Nanobody design against a Nicotiana germin-like protein

The target was a germin-like protein from Nicotiana, possibly a single domain of it: MGIAQLGVPNIFGTRIGVADVFNMPGLNTQGVSMARVDFDRDGLDPPYTHPRATEIIFVKEGALVAGFITTDNVFVNKLITKGEVFVFPRGLIHFQFNIGRGNATIIVAFNSQNPGVQLIAISMFASRPQILEEVVAR

The starting nanobody, numbered sequentially along its chain, was: EVQLVESGGGLVQAGGSLRLSCVASGITLDKNLLAWYRQPPGNERDWVATIILQYPVYADSVKGRFTVSRDNAKNTLYLQMNSLEPEDTATYYCWDSKSKIWGQGTLVTVSS

Modelled complex:
């Protein structure tokens, strides 16, 4: 059941292991969950939101760009490396991109047992017009 | 069939400017995370800049001097390089996150 046992990478070059209420029922009503994300070189955790949680990440290994976009369209970003922490406020569009020469790993914590995920870029590109890009750009 | 072709490299004096282009064929770039990398002579390829949607991010060594942009109508990624330094001498490559394809590179030489 450990989050270190991950499968093949997704199309963005990341492997994600999640511990939330659906696979760890003991989290029910406790208001927390965790994930581990392994990034191949040039791996991307694409723009997405967590509708029900704030996300905090800890860089276990490697170097990443971490960023989020505020409701006023301000881009907040930082280059983070091993041992550093970054916070993504609830509901904001955010991403991480591996900028290092090797693999990267982050440990993620949420203040919800079920944070939810909505991938902004994939959802808009796969099933909807590009309206969100125009709105975000304003 | 999918190709990325970089151009715009050349020899320039320190303090000068160059604009690199990366034109894609066989794939549309307009929603992808796009990046520029560079490989100095005898060294590994290093990250320079990324653009995701309209939001750029830069390596500290180039911040304030380089500007990345995209023109979706022309299916082209740009890198405007100002205030060039000899340390910027490298082969510059573009990269597309969806196809995971690299271009062939364009050489930039900055002379002192």

All structures and outcomes described here were predicted by computation and judged at the interface, not measured.

Round 1, K31F/L33K/W95S, was predicted to destabilize the complex greatly. In the starting binder, Leu33 lay against target Leu44 and Phe97, Trp95 met target Asp42 and Phe97, and Lys31 grazed target Phe125. The variant could not be placed reliably. Putting a charge in a hydrophobic patch and removing a large ring were both plausible causes, but neither was isolated.

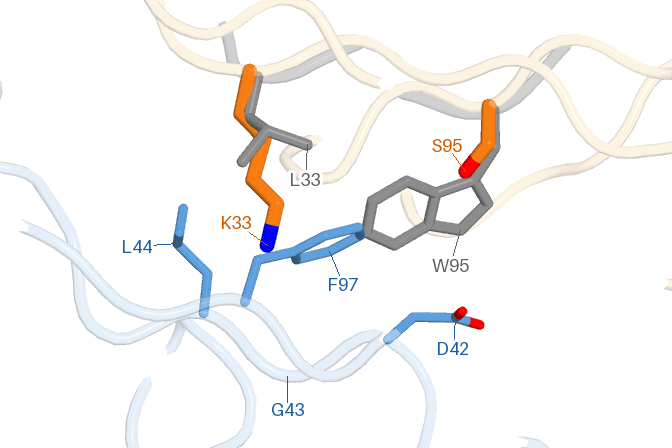
L33K/W95S laid onto the earlier pose near target Asp42, Leu44 and Phe97, with old side chains gray, new ones orange and target residues blue. Only one of the repeated predictions is pictured each time, with dashes for its possible hydrogen bonds; some don't hold up in repeat predictions, and the text doesn't count them.

In round 2, Y55I was also predicted to be strongly destabilizing. Tyr55 in the binder's CDR2 had rested on target Ile69 and Phe75, and the isoleucine variant had no dependable pose. Hydrophobic character alone apparently could not replace the ring.

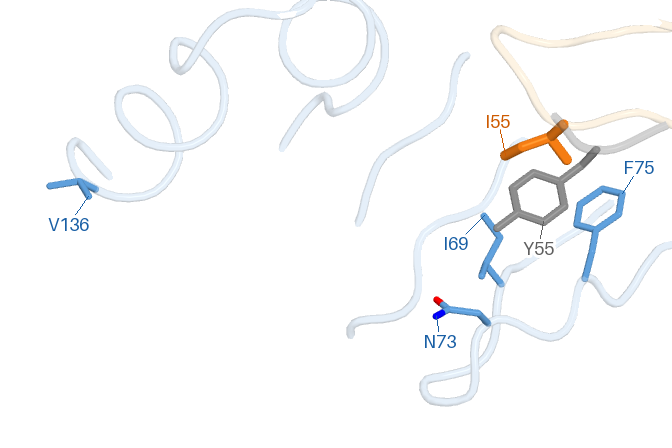
Y55I beside target Ile69, Asn73 and Phe75.

L53V, in round 3, was predicted to destabilize the complex. Binder Leu53 had no consistent target contact, and the variant's placement was uncertain, so the contacts did not explain the loss.

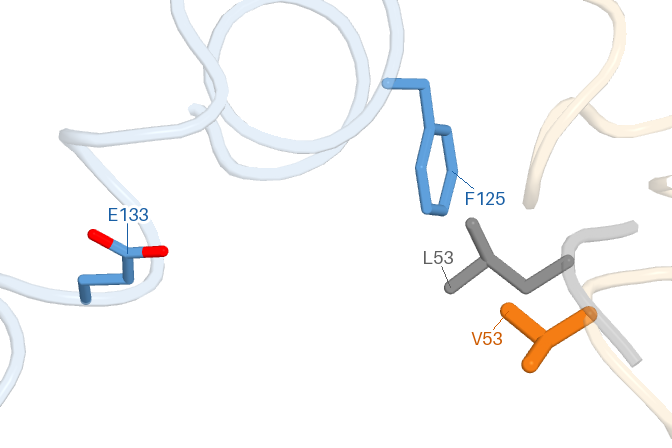
L53V with target Phe125 and Glu133.

Round 4 tried L53Y/V57Y and gave a large predicted destabilization. Binder Val57 had fitted against target Val65 and Phe75, while Leu53 had no regular partner. Tyrosine may have been too bulky at 57, although the paired change and the lack of a reliable pose left this open.

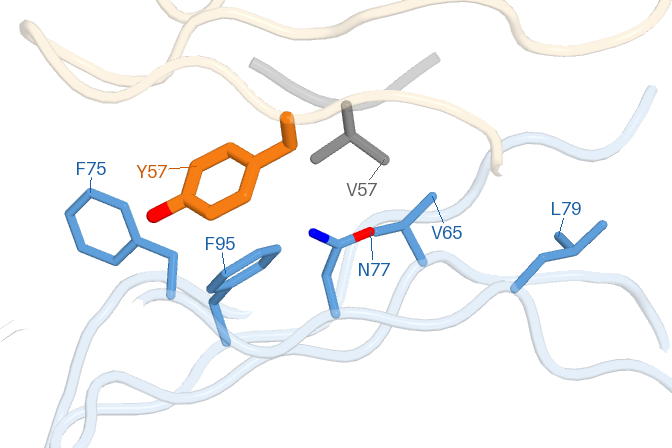
V57Y near target Val65, Phe75 and Asn77.

For K100F in round 5, the prediction was a much less stable complex. Lys100 in CDR3 had hydrogen-bonded to the backbone of target Ile11. A phenylalanine side chain cannot donate that bond, which may be why no convincing pose emerged.

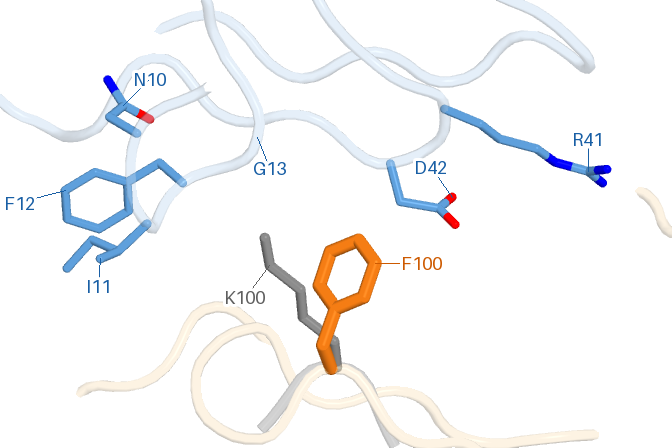
K100F laid onto the earlier pose near target Ile11, Phe12 and Asp42.

Round 6, L33I, was predicted to destabilize the complex. Leu33 in CDR1 had contacted target Leu44 and Phe97, whereas its isomer left the binding geometry uncertain. Branching closer to the backbone probably suited this patch less well. The starting design remained the running best.

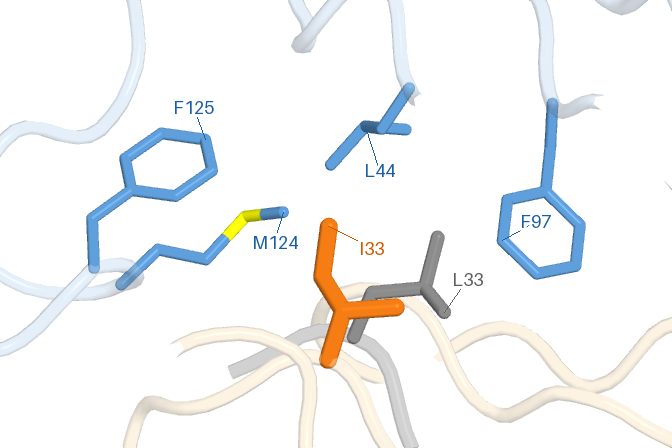
L33I beside target Leu44 and Phe97.

In round 7, K98I was predicted to stabilize the complex and was carried forward. Lys98 in CDR3 had no lasting contact, but isoleucine settled against target Phe12. The gain likely came from giving that aromatic ring a nonpolar partner.

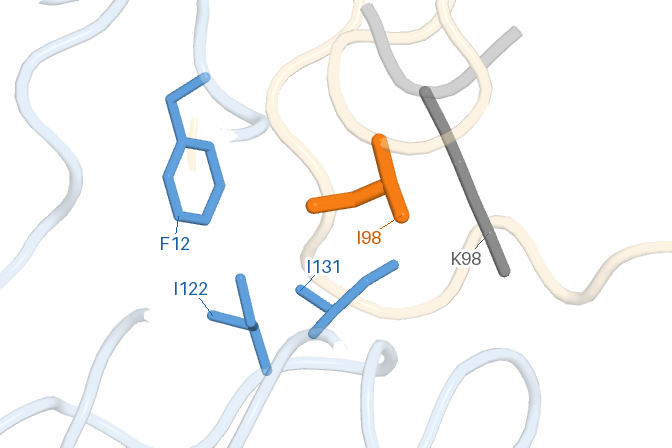
K98I with target Phe12, Ile122 and Ile131.

T50I followed in round 8, was predicted to stabilize the complex further, and joined the running best. Thr50 in CDR2 had only brushed target Phe97, while isoleucine packed against both Phe97 and Val65. Trading a hydroxyl for more hydrocarbon seemed to fill this hydrophobic site better.

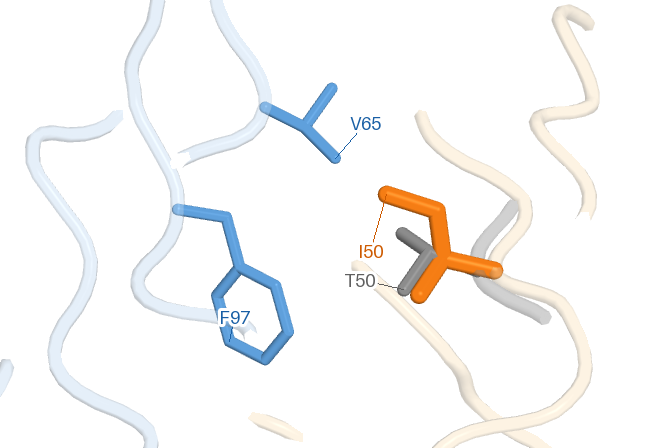
T50I beside target Val65 and Phe97.

Round 9, S97L, brought a large predicted destabilization. Ser97 in CDR3 had lightly touched target Leu44. Leucine reached target Phe97, but binder Leu33 lost target Leu44 and Phe97, and binder Ile52 lost target Pro47. In this background, the new leucine appeared to compete with Leu33 for the same surface.

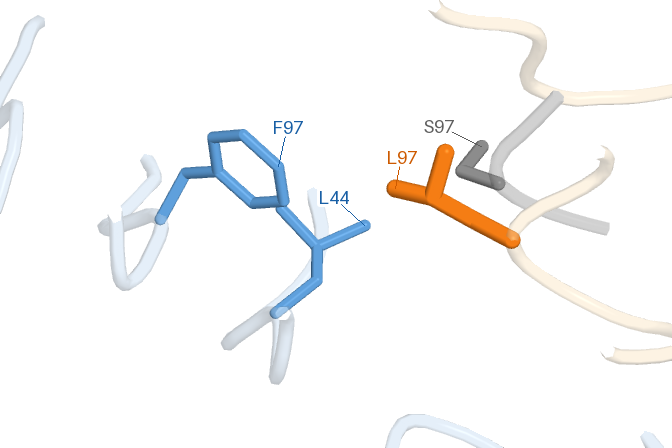
S97L beside target Leu44 and Phe97.

T28S/I52W/S97L, in round 10, was predicted to destabilize the complex severely. Binder Trp52 kept isoleucine's contacts with target Pro47 and Phe95 and added Ile69, Phe75 and Ile93, while binder Ser28 grazed target Ser123. The nanobody shifted, and its Tyr55 gained a hydrogen bond to the backbone of target Asn73. Binder Leu97 again took target Phe97, which binder Leu33 lost as it picked up target Pro47 and Phe95. The same competition may have outweighed the added contacts.

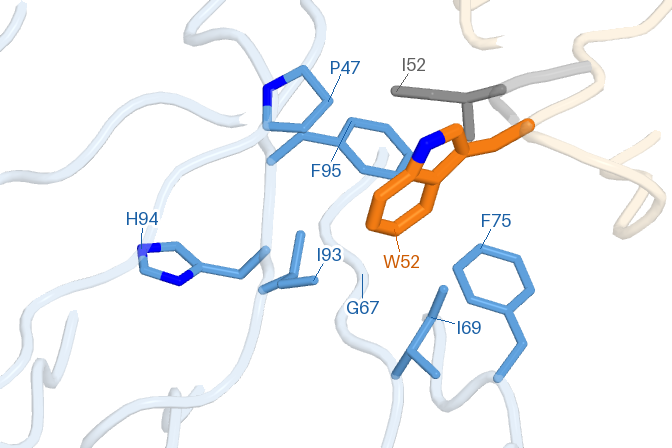
I52W among target Pro47, Ile69, Phe75, Ile93 and Phe95.

Round 11 combined I52W/V57A, which was predicted to stabilize the complex and became the running best. Binder Trp52 extended the packing at target Pro47 and Phe95 to Ile69, Ile93 and Ile120. Binder Ala57 only skimmed target Val65, Phe75 and Asn77, and binder Leu33 and Ile50 both gained target Phe95. The broad indole plausibly covered this hydrophobic face better, perhaps helped by the smaller residue at 57, but neither substitution was tested alone.

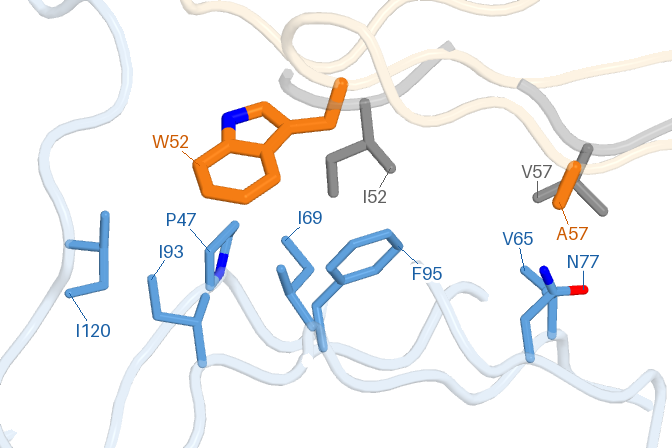
I52W/V57A with target Pro47, Val65, Ile69, Ile93 and Phe95.

In round 12, L33F/L34V/S97L was predicted to stabilize the complex, and all three substitutions were kept. Binder Phe33 held target Leu44 and Phe95 and exchanged target Phe97 for Pro47. Binder Leu97 now lay against target Phe12 and Leu44, rather than Phe97 as in earlier attempts. Binder position 34 had no consistent target contact before or after, and binder Ile50 lost target Phe95. Phe33 and Leu97 seemed to share the surface in a way that two leucines had not.

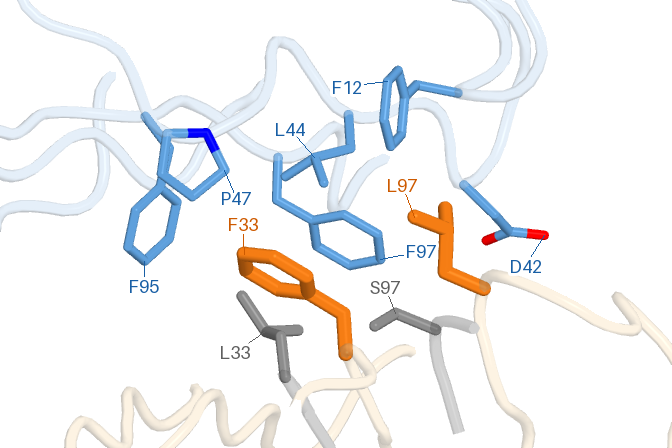
L33F/S97L near target Phe12, Leu44, Pro47, Phe95 and Phe97.

T28S alone, in round 13, left predicted stability essentially unchanged and was not adopted. Neither side chain at this CDR1 position engaged the target consistently.

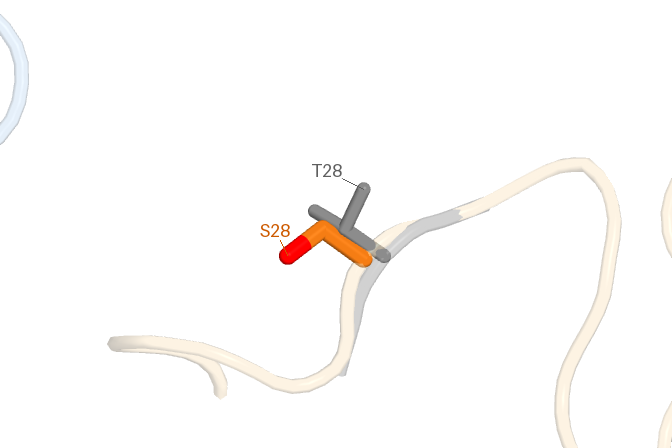
T28S, with no target residue close enough to draw.

Round 14, Y55A, was predicted to destabilize the complex sharply. Binder Tyr55 had packed against target Ile69 and Phe75 and hydrogen-bonded to Asn73. Alanine retained only Phe75, and binder Tyr37 also lost its packing on target Asp42. Together with Y55I, this suggested that the site needed tyrosine's reach and ring, and possibly its hydroxyl.

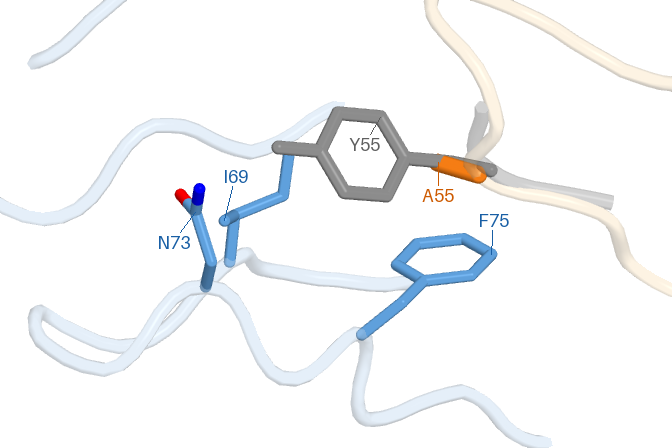
Y55A beside target Ile69, Asn73 and Phe75.

With S99R in round 15, the complex was predicted to be less stable. Neither residue at this CDR3 position held a target contact. Nearby, binder Leu97 moved from target Phe12 to Phe97, binder Ile98 picked up target Phe12, and framework Trp47 gained target Phe97. The cost may have been indirect, arising from a rearranged loop.

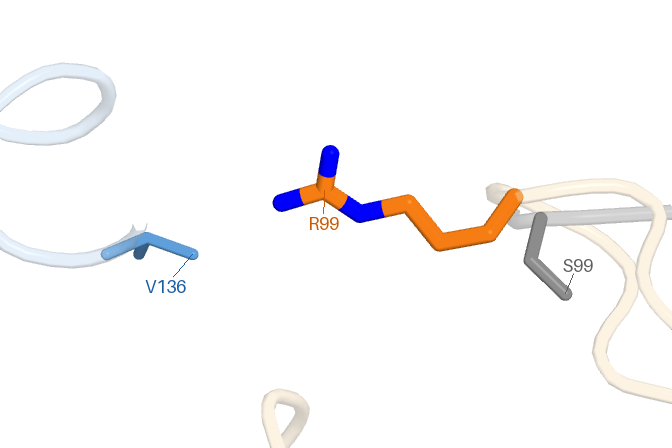
S99R with target Val136.

K31R, in round 16, made no appreciable difference to predicted stability and was not retained. Binder Lys31 had just reached target Met124, and arginine packed against it more fully. That closer contact evidently added little.

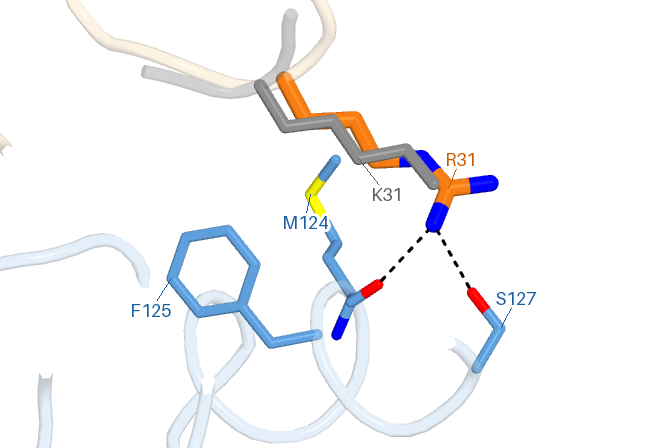
K31R near target Met124, Phe125 and Ser127.

Round 17 made the reversion F33L, which was predicted to destabilize the complex greatly. Binder Leu33 kept target Leu44 but gave up Pro47 and Phe95 for Phe97. New packing of binder Tyr55 on target Asn73 and binder Ile98 on target Phe125 did not compensate. This isolated the value of Phe33 in this background and fitted the earlier difficulty with leucines at both 33 and 97.

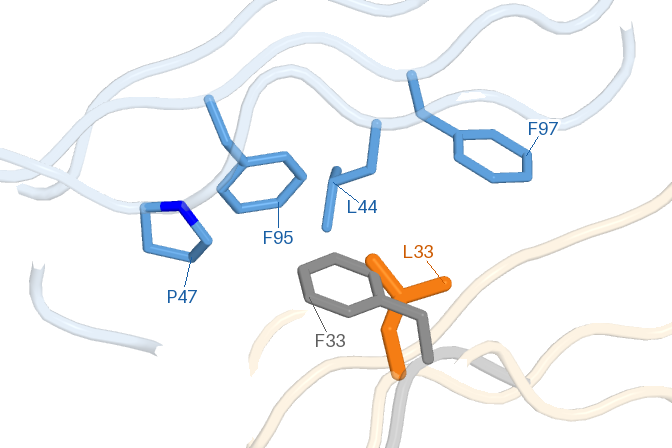
F33L among target Leu44, Pro47, Phe95 and Phe97.

In round 18, K31N/W52V produced a large predicted destabilization. Binder Trp52 had spanned target Pro47, Ile69, Ile93 and Phe95, of which valine kept only Phe95. The nanobody moved, and its Phe33 lost target Phe95. Binder Asn31, Trp47, Ala57 and Ile98 gained packing on target Met124, Phe97, Phe75 and Phe12, respectively. Losing the indole was the likelier cause of the decline, though the substitutions were not separated.

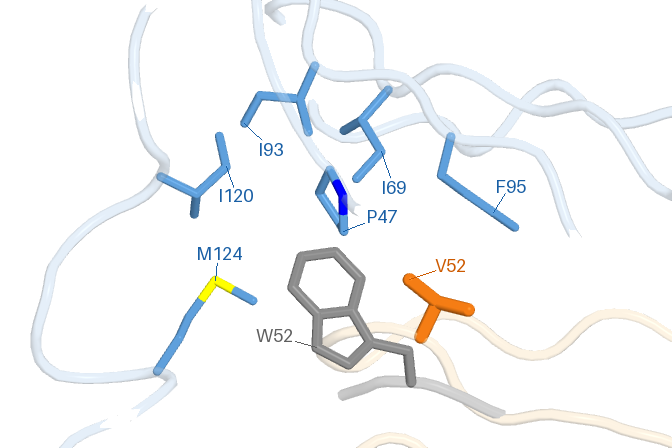
W52V near target Pro47, Ile69, Ile93 and Phe95.

The best design came from round 12, carried L33F/L34V/T50I/I52W/V57A/S97L/K98I, and was predicted to form a far more stable complex than the start, with a confidently modelled interface: EVQLVESGGGLVQAGGSLRLSCVASGITLDKNFVAWYRQPPGNERDWVAIIWLQYPAYADSVKGRFTVSRDNAKNTLYLQMNSLEPEDTATYYCWDLISKIWGQGTLVTVSS

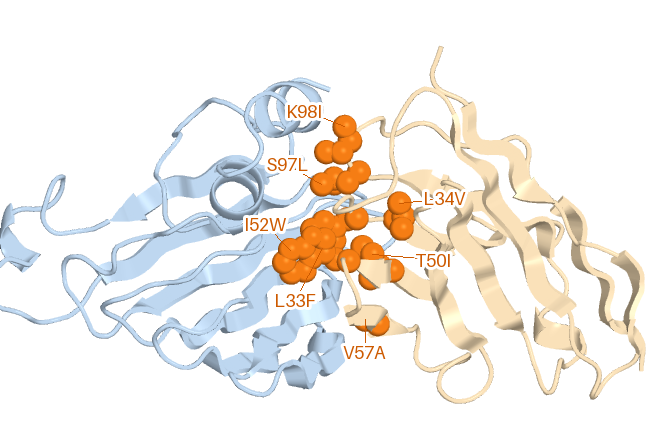
The final complex, with the target pale blue, the binder pale orange and side chains that differ from the start as orange spheres.

Overall, the predictions favored aromatic coverage of the target's hydrophobic face: binder Phe33 on target Leu44, Pro47 and Phe95, binder Trp52 on target Pro47, Ile69, Ile93 and Phe95, and binder Tyr55 on target Ile69 and Phe75 with a hydrogen bond to Asn73. Aliphatic side chains suited binder position 50, against target Phe97, and position 97, against target Phe12 and Leu44, although Leu97 succeeded only alongside Phe33. Binder Ile98 helped when introduced, but its contact with target Phe12 did not persist in the final model.

The favored design also kept its original polar anchors. Binder Tyr37 hydrogen-bonded to target Asp42, Arg45 made a backbone hydrogen bond to target Arg41, Asp46 formed a salt bridge with target Arg101, and Lys100 bonded to the backbone of target Ile11. Binder Glu44 rested on target Arg101, Trp47 on target Ile99, and Trp95 on target Asp42 and Phe97. Of these binder residues, only Lys100 was tested alone.

The predictions argued against aliphatic replacements for binder Tyr55, phenylalanine at 100, isoleucine at 33, and leucines at both 33 and 97. With less certainty, they disfavored a small residue at 52, a bulky one at 57 and a charge at 33. They also favored leaving binder Leu53 and Ser99 alone, even though neither had a regular partner on the target.